# Nanobody mutations at the interface with a CRM domain-containing protein

The target is a CRM domain-containing protein from the TACK group.

Target sequence: MDKKLRKLKEMVQQRSADVIIGKKGVYEGIINEIKRRLEQKGIIKVKLLKSCIAVEGKDRKELAKYIAQLVNAQLLDIRGRTFVLYKPKEKIRSKHRSKENKFFM

Starting nanobody, numbered sequentially rather than by an antibody scheme: DVQLVESGGGLVQPGGSLRLSCAASESISSIPILAWYRQGPGEQRELVAVILSPTLKNYADSVKGRFTISRDNAKNMVYLLMSNLRPEDTAVYYCNRGQSGPWGQGTQVTVSS

Computed backbone of the complex, before any changes:
């Protein structure tokens, strides 16, 4: 993780969550909201309320991984019931670089 | 608890195709997110594909464009259609609902020339 991204992650971890998932659990609407926020901000914090964990019946770390995969974002950090998603805005690609290392997937 | 049993693995040549199946012991209609994982020799288990709905699913970069996850709630089945298989796809494949355990036995896929 480069130095700029590490600083940004720590700043995002210090503020309130951008999206909170509660008793409705994970549904298409909340995934679409996460996608929208990622498109706007590039990096967001998501908080899973205890009611979300209860309804989903899933390990919170696995749920964070599933959500990151569903929204096509990099999972940067998991702290308790919060996690940070990152999706850089794409620029014109260089064909001589490793695309997987340059694109968030 | 819901039991998930994987099947459909086998030995296949590079470029070949396989369809893995995951049979659930109970209805999967109430399970929002289902997934396939794989674990290669000496490797950690990795998430390969995840599905919430027919229009909301995604894949690991290494398999995108070659693998397709689907679910059939009426049959209590989850599928992984694998095409254009490569030796690096060799692994034990597992179906999971997002629990850290217990895992099923998995199904072995071996891609060898």
């Amino acid at each position: 993780m480069d130095k700029k991204l590490r600083k940004l992650k720590e700043m995002v971890q210090q503020r309130s969550a951008d999206v909170i998932i509660g008793k409705k659990g994970v549904y298409e609407g909340i995934i679409n909201e996460i996608k929208r926020r990622l498109e706007q901000k590039g990096i967001i914090k998501v908080k899973l309320l205890k009611s979300c964990i209860a309804v989903e019946g899933k390990d919170r770390k696995e749920l964070a991984k599933y959500i990151a995969q569903l929204v096509n974002a990099q999972l940067l950090d998991i702290r308790g019931r919060t996690f940070v998603l990152y999706k850089p805005k794409e620029k014109i690609r260089s064909k001589h670089r490793s695309k997987e290392n340059k694109f968030f997937m | 608890d819901v039991q998930l049993v994987e099947s459909g693995g086998g030995l296949v040549q590079p470029g070949g195709s396989l369809r893995l199946s995951c049979a659930a012991s109970e209805s999967i209609s109430s399970i929002p997110i289902l997934a396939w994982y794989r674990q290669g020799p000496g490797e950690q288990r990795e998430l390969v594909a995840v599905i919430l709905s027919p229009t909301l699913k995604n894949y690991a970069d290494s398999v995108k464009g070659r693998f397709t996850i689907s679910r059939d709630n009426a049959k209590n089945m989850v599928y992984l259609l694998m095409s254009n298989l490569r030796p690096e796809d060799t692994a034990v494949y597992y179906c999971n609902r997002g629990q850290s355990g217990p895992w099923g036995q998995g199904t072995q896929v071996t891609v060898s020339s």

Every structure and binding outcome here comes from computation, and none from experiment.

## CDR2 and CDR3 at the edges of the site

The N58H variant's predicted grip on the target is far looser than that of the starting design, which is the initial template. The nanobody's Asn58 lies against target Gln69 and hydrogen-bonds to its backbone. With histidine there, the complex cannot be modelled reliably. The bulkier ring probably cannot reproduce the geometry of the small amide, and Asn58 stays.

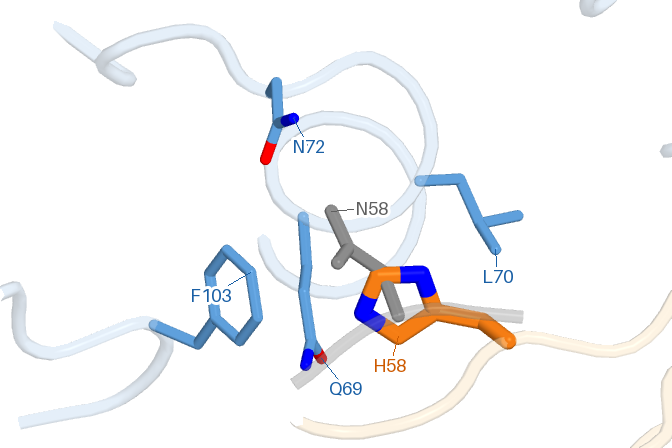
N58H near target Gln69, Leu70 and Asn72, with the old side chain in gray, the new one in orange and target residues in blue. These views use one predicted model apiece and draw its polar contacts as dashes; only those that persist from model to model count as bonds in the text.

The computed outcome of K57Y is a large loss of binding, so the template is unchanged. The nanobody's Lys57 only grazes target Leu70, yet the tyrosine variant has no dependable placement on the target. So slight a contact does not explain the loss.

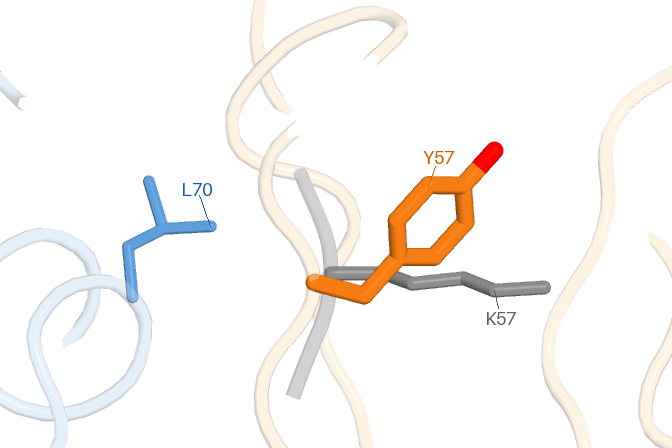
K57Y laid onto the template's pose, beside target Leu70.

For S53D+G98M, predicted affinity is far lower than the template's, and no convincing complex forms. In the template, Ser53 hydrogen-bonds to target Glu28, while the backbone of Gly98 bonds to target Asp59 and Tyr66. Aspartate would put a negative charge next to that glutamate, a plausible source of repulsion, but its effect cannot be separated from that of the methionine.

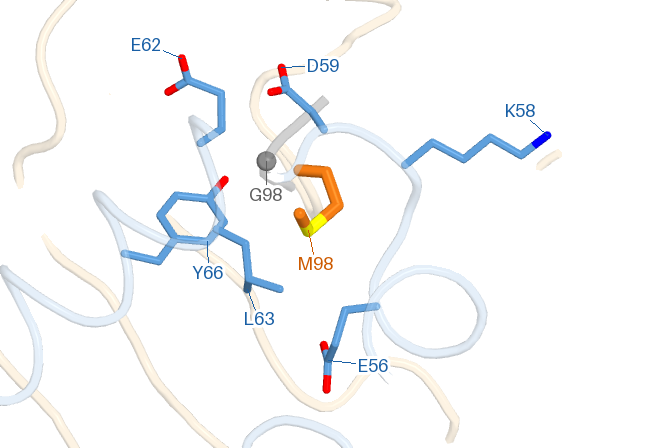
G98M among target Lys58, Asp59, Glu62 and Tyr66.

The P54A+G98R variant's modelled grip is tighter than before, and it becomes the template. Neither proline nor alanine at nanobody position 54 makes a lasting contact. Arg98 trades the glycine's backbone bonds for a hydrogen bond to the backbone of target Gly57, a loop position that a long, flexible donor is well suited to reach.

Elsewhere, the nanobody gains hydrogen bonds from Asn58 to target Asn72 and from its Gln99 backbone to target Glu62. It loses those from Tyr37 to target Glu62 and from its Tyr59 backbone to target Gln69. The arginine is the mutation in contact, though neither change is tested alone.

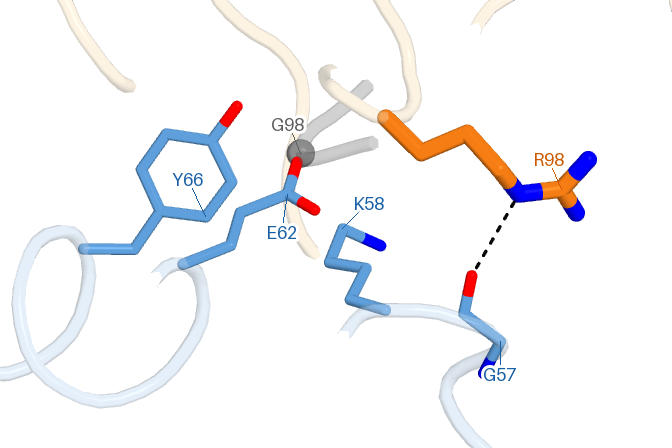
G98R with target Gly57, Lys58, Glu62 and Tyr66.

## The hydrophobic centre and the helix carrying target Glu28

The expected outcome of P32T+L52V is no real change in binding, and the pair is not kept. The nanobody's Pro32 only brushes target Val26 and Glu56, whereas Thr32 rests against both and hydrogen-bonds to the glutamate. Shortening its Leu52 to valine keeps the contact with target Leu70 but gives up target Ile31.

Target Leu70 also gains nanobody Leu56 as a partner and loses Ile33. The nanobody's Tyr59 backbone bond to target Gln69 returns, while its Asn58 bond to target Asn72 goes. These gains and losses may simply cancel.

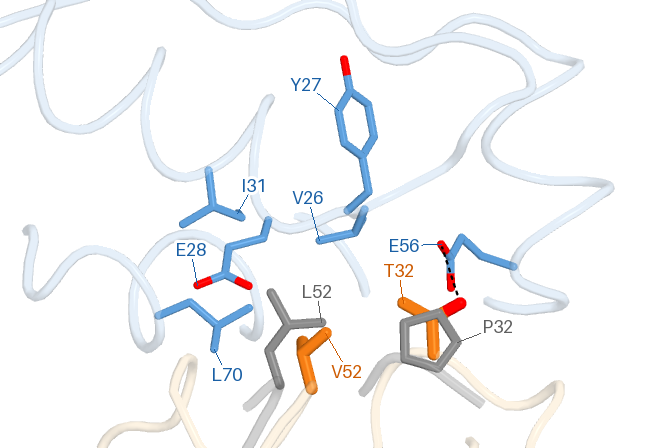
L52V and P32T with target Val26, Ile31, Glu56 and Leu70.

Against the template, L52E+R97L has much lower predicted affinity and no trustworthy bound structure. The nanobody's Leu52 sits against target Ile31 and Leu70, a greasy setting where a carboxylate would probably be costly to bury. Its Arg97 bonds through the backbone to target Lys58. Leucine could in principle keep that bond, but it may still share the blame.

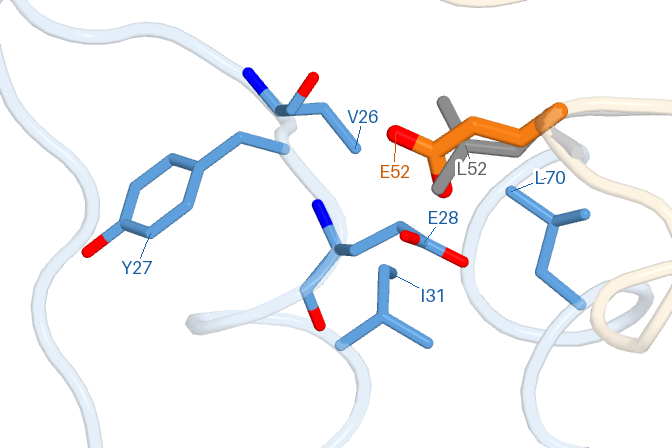
L52E laid onto the template's pose, with target Val26, Tyr27, Glu28, Ile31 and Leu70.

The V50S+S53N variant's computed grip is far looser, and its position on the target becomes uncertain. In the template, Val50 nestles against target Tyr66, Gln69 and Leu70, and Ser53 hydrogen-bonds to target Glu28. Serine at 50 removes nonpolar surface from the middle of the interface, while asparagine at 53 changes the reach of the hydrogen-bond donor. Either could matter, and both are discarded.

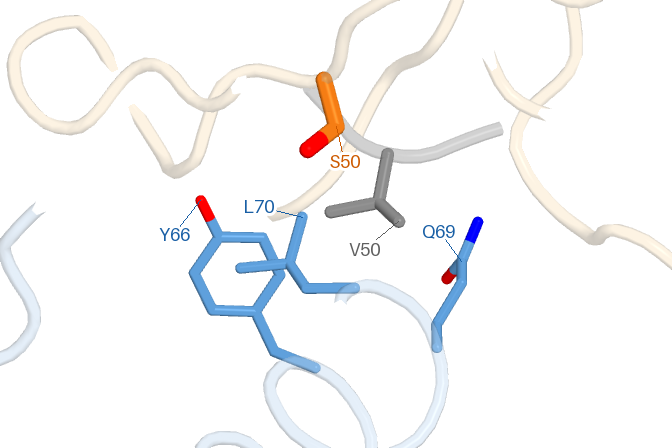
V50S facing target Tyr66, Gln69 and Leu70.

The predicted outcome of L56F+Y59Q is a gain in binding, and both mutations join the template. The nanobody's Leu56 covers target Glu28 and Ile31, and Phe56 extends that coverage along the helix to Asn32 and Lys35. Nanobody Leu52 also settles against target Val26 and Tyr27. Position 59 only skims target Gln69, whether it is tyrosine or glutamine. A broad ring lying along the helix is a reasonable explanation, although the two mutations are not separated here.

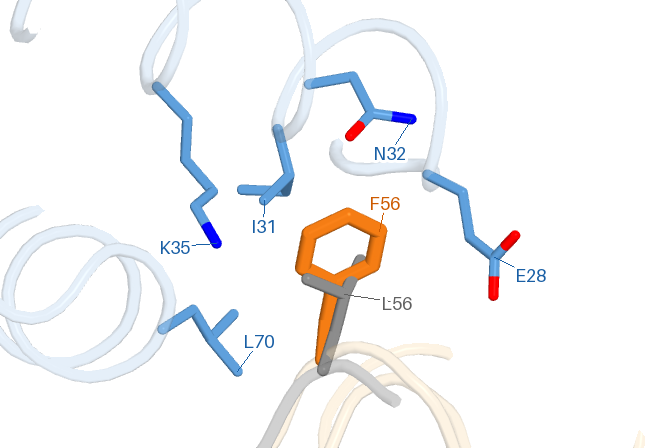
L56F alongside target Glu28, Ile31, Asn32 and Lys35.

With P32A, modelled affinity is higher than the template's, so the alanine is carried forward. Both proline and alanine make only glancing contact with target Val26 and Glu56, which leaves the gain unexplained by contacts. Removing the proline ring might let CDR1 sit more comfortably.

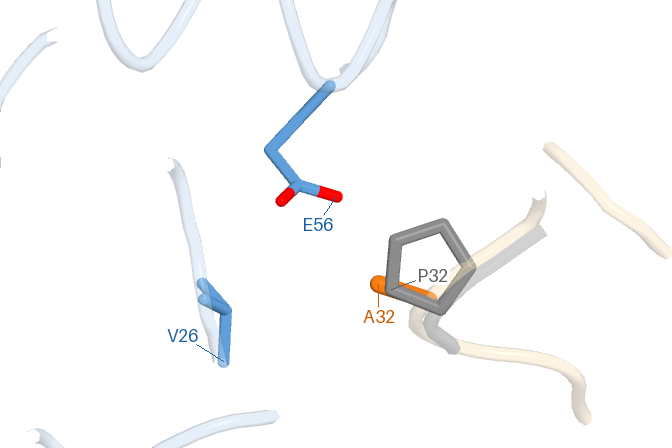
P32A next to target Val26 and Glu56.

## CDR3 and the target stretch from Gly57 to Glu62

The N96R+Q99F variant's expected grip is far looser, with no reliable docking arrangement. The template's Asn96 is marginally in contact with target Glu62 and Tyr66, and its Gln99 leans on that glutamate and bonds to it through the backbone. An arginine near a glutamate looks attractive on paper, but the two larger side chains may crowd or reshape CDR3. Neither is kept.

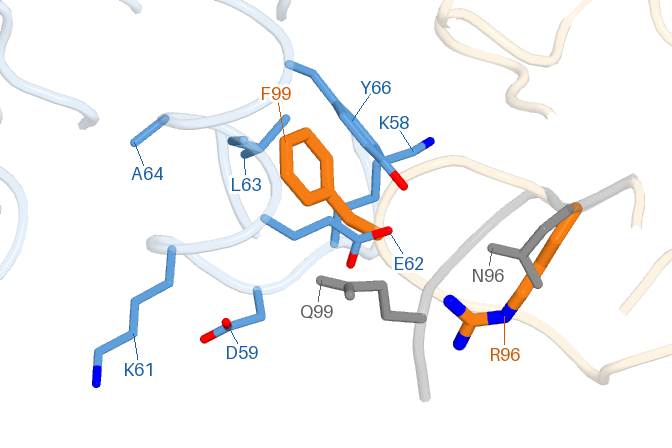
Q99F and N96R laid onto the template's pose, near target Lys58, Asp59, Glu62 and Tyr66.

The computed outcome of R98Q is a large loss of binding. The nanobody's Arg98 hydrogen-bonds to the backbone of target Gly57, and with glutamine the complex is no longer well defined. Glutamine can donate hydrogen bonds too, so arginine's length or charge probably matters. Glycine supported a complex earlier, but through a different set of backbone bonds. Arg98 stays.

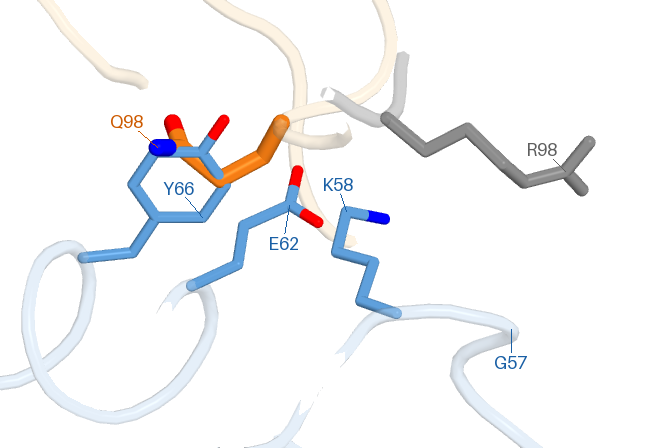
R98Q laid onto the template's pose, with target Gly57, Lys58, Glu62 and Tyr66.

## CDR1 and CDR2 around target Val26 and Leu70

For I33W, predicted affinity is far lower than the template's. The nanobody's Ile33 fits against target Val26, Tyr66 and Leu70, with a backbone hydrogen bond to target Lys58. Trp33 keeps those side-chain contacts, adds contact with target Lys58 and Ile67, and hydrogen-bonds to target Glu56. Nanobody Leu47 also meets target Gln69.

However, the backbone bond at position 33 disappears, and nanobody Leu52 comes away from target Val26. The large indole seems to disturb the surrounding fit, so touching more of the target is no guarantee of improvement.

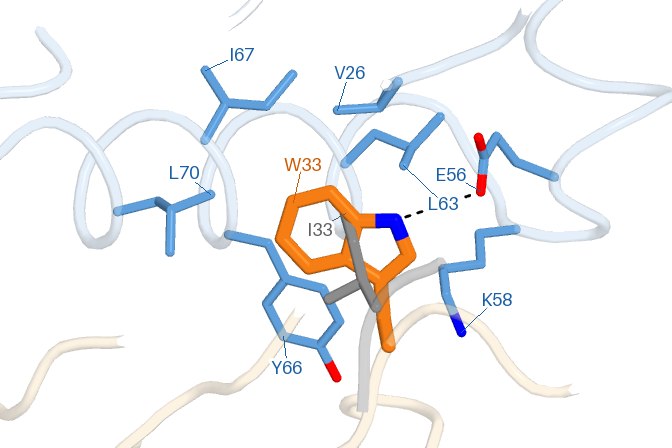
I33W among target Val26, Glu56, Lys58, Tyr66, Ile67 and Leu70.

The I33L+F56W variant's modelled grip is looser than before, and the template stands. Nanobody Leu33 retains target Val26 and Tyr66, and both touches and bonds to target Lys58. Yet neither it nor nanobody Leu52 now rests on target Leu70. Trp56 covers the same target helix residues as phenylalanine, and the nanobody's Gln59 gains a backbone bond to target Gln69. Poorer packing around that leucine is a plausible cause, though the tryptophan may contribute.

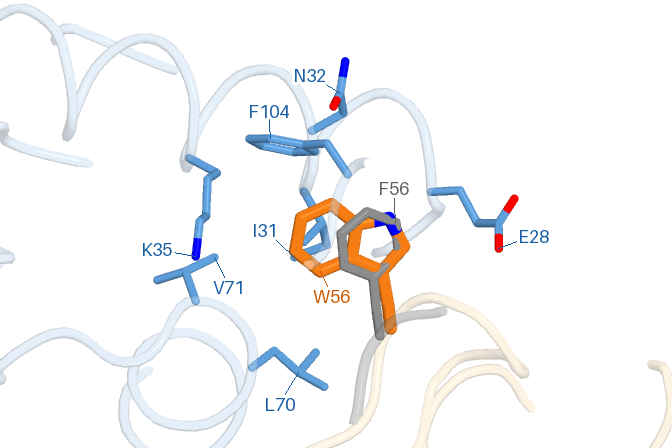
F56W with target Glu28, Ile31, Asn32, Lys35 and Leu70.

The expected outcome of I31D is a large loss of binding, with no credible bound arrangement. The nanobody's Ile31 makes only faint contact with target Lys58, and aspartate might seem a natural partner for that lysine. The contacts do not account for the result; an effect on the shape of CDR1 is one possibility.

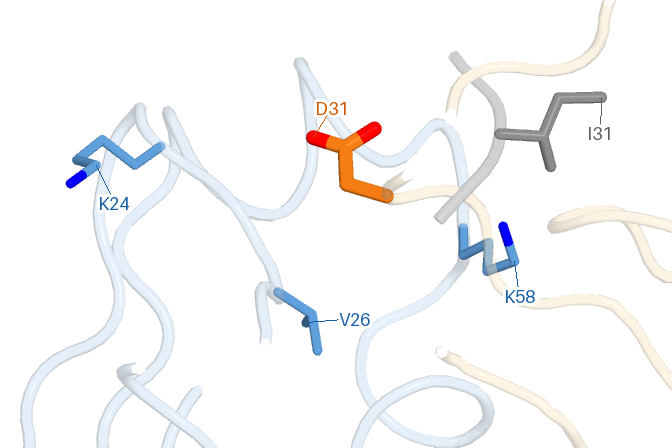
The nanobody's I31D laid onto the template's pose, near target Lys24, Val26 and Lys58.

Compared with the template, L52Y+N96H has much lower computed affinity and cannot be placed with confidence. Nanobody Leu52 is surrounded by target Val26, Tyr27, Glu28 and Leu70, a space that may not accept a longer, rigid phenol. Histidine replaces an asparagine that only brushes target Glu62 and Tyr66, but peripheral positions have already proved sensitive, so it cannot be excused.

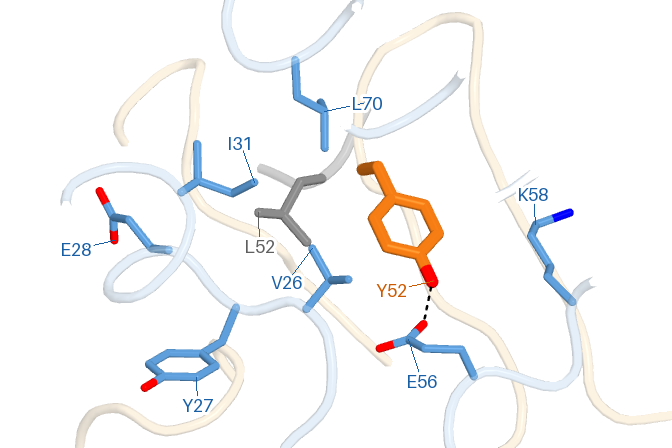
L52Y with target Val26, Tyr27, Glu28, Ile31 and Leu70.

The I33P+L52Y variant's predicted grip is far looser, again without a well-defined complex. Both of the original nanobody residues contact target Val26 and Leu70. Proline also restricts the backbone and removes its amide hydrogen at a position that bonds to target Lys58. Tyr52 now features in two large losses, which is suggestive, but each time it comes with another mutation.

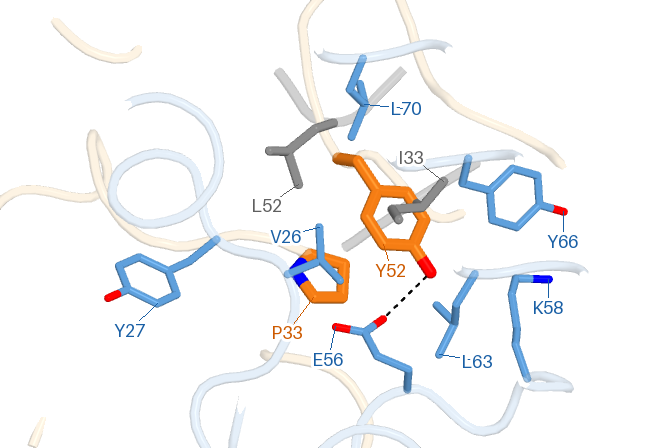
L52Y and I33P among target Val26, Tyr27, Lys58, Tyr66 and Leu70.

The modelled outcome of F56L+Q99I is a large loss of binding. Back as leucine, nanobody position 56 keeps target Glu28 and Ile31 but no longer reaches Asn32 and Lys35. Nanobody Thr55 gains a hydrogen bond to target Glu28, and Ile99 preserves the glutamine's contact and backbone bond with target Glu62. This fits the idea that the ring at 56 is valuable, though a cost from Ile99 cannot be excluded.

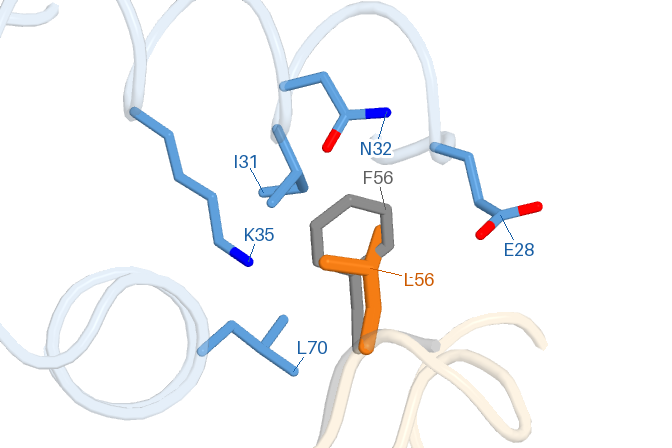
F56L beside target Glu28, Ile31, Asn32 and Lys35.

With N58G, predicted affinity is far lower than the template's. The asparagine's contact with target Gln69 and its bond to that backbone vanish, leaving Gly58 just grazing target Leu70, and the nanobody shifts. Its Leu47 picks up target Gln69 and its Leu52 meets target Leu63 and Tyr66, while its Ile33 loses target Val26, Leu70 and the bond to Lys58. Taken with N58H, this suggests that the asparagine helps hold the interface in register.

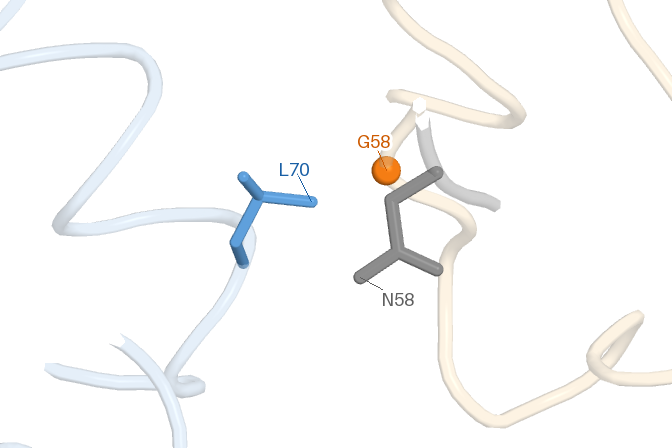
N58G near target Leu70, with the old nanobody laid onto the new pose.

## The whole interface

The best design overall is P32A+P54A+L56F+Y59Q+G98R. It is predicted to bind far better than the starting nanobody, and its interface is modelled with confidence.

Final sequence: DVQLVESGGGLVQPGGSLRLSCAASESISSIAILAWYRQGPGEQRELVAVILSATFKNQADSVKGRFTISRDNAKNMVYLLMSNLRPEDTAVYYCNRRQSGPWGQGTQVTVSS

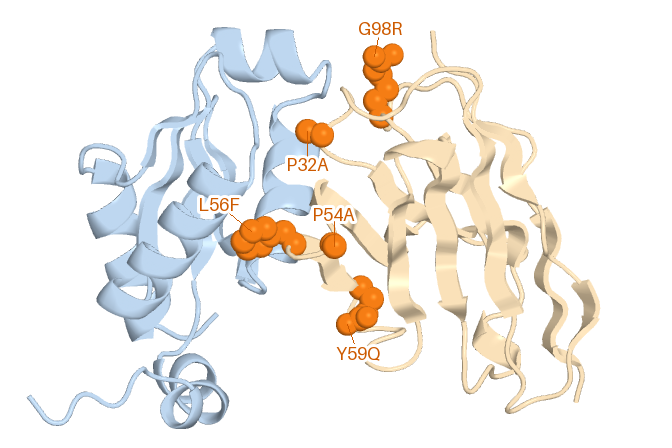
The final complex, with the target in pale blue, the nanobody in pale orange and the side chains that differ from the start as orange spheres.

The predictions favor a centre of modestly sized hydrophobic side chains. The nanobody's Ile33, Val50 and Leu52 together cover target Val26, Tyr66 and Leu70, while its Ala35, Tyr37 and Leu47 gather around that tyrosine, with Tyr37 adding a hydrogen bond. At nanobody position 56, the favored designs have phenylalanine lying along the target helix from Glu28 to Lys35. At position 32, alanine is preferred to proline.

Around this centre, the predictions favor well-placed polar groups on the nanobody: Ser53 for target Glu28, Asn58 for the backbone of target Gln69, and Arg98 for the backbone of target Gly57. The CDR3 backbone at 97 and 99 adds bonds to target Lys58 and Glu62.

The clearest things to avoid are tryptophan at 33, histidine or glycine at 58, and glutamine at 98. Paired mutations also argue, less directly, against polar, charged or bulky replacements in the hydrophobic centre. Even the nanobody's lightly contacting Ile31 and Lys57 deserve caution, since the one replacement tried at each sharply weakens predicted binding.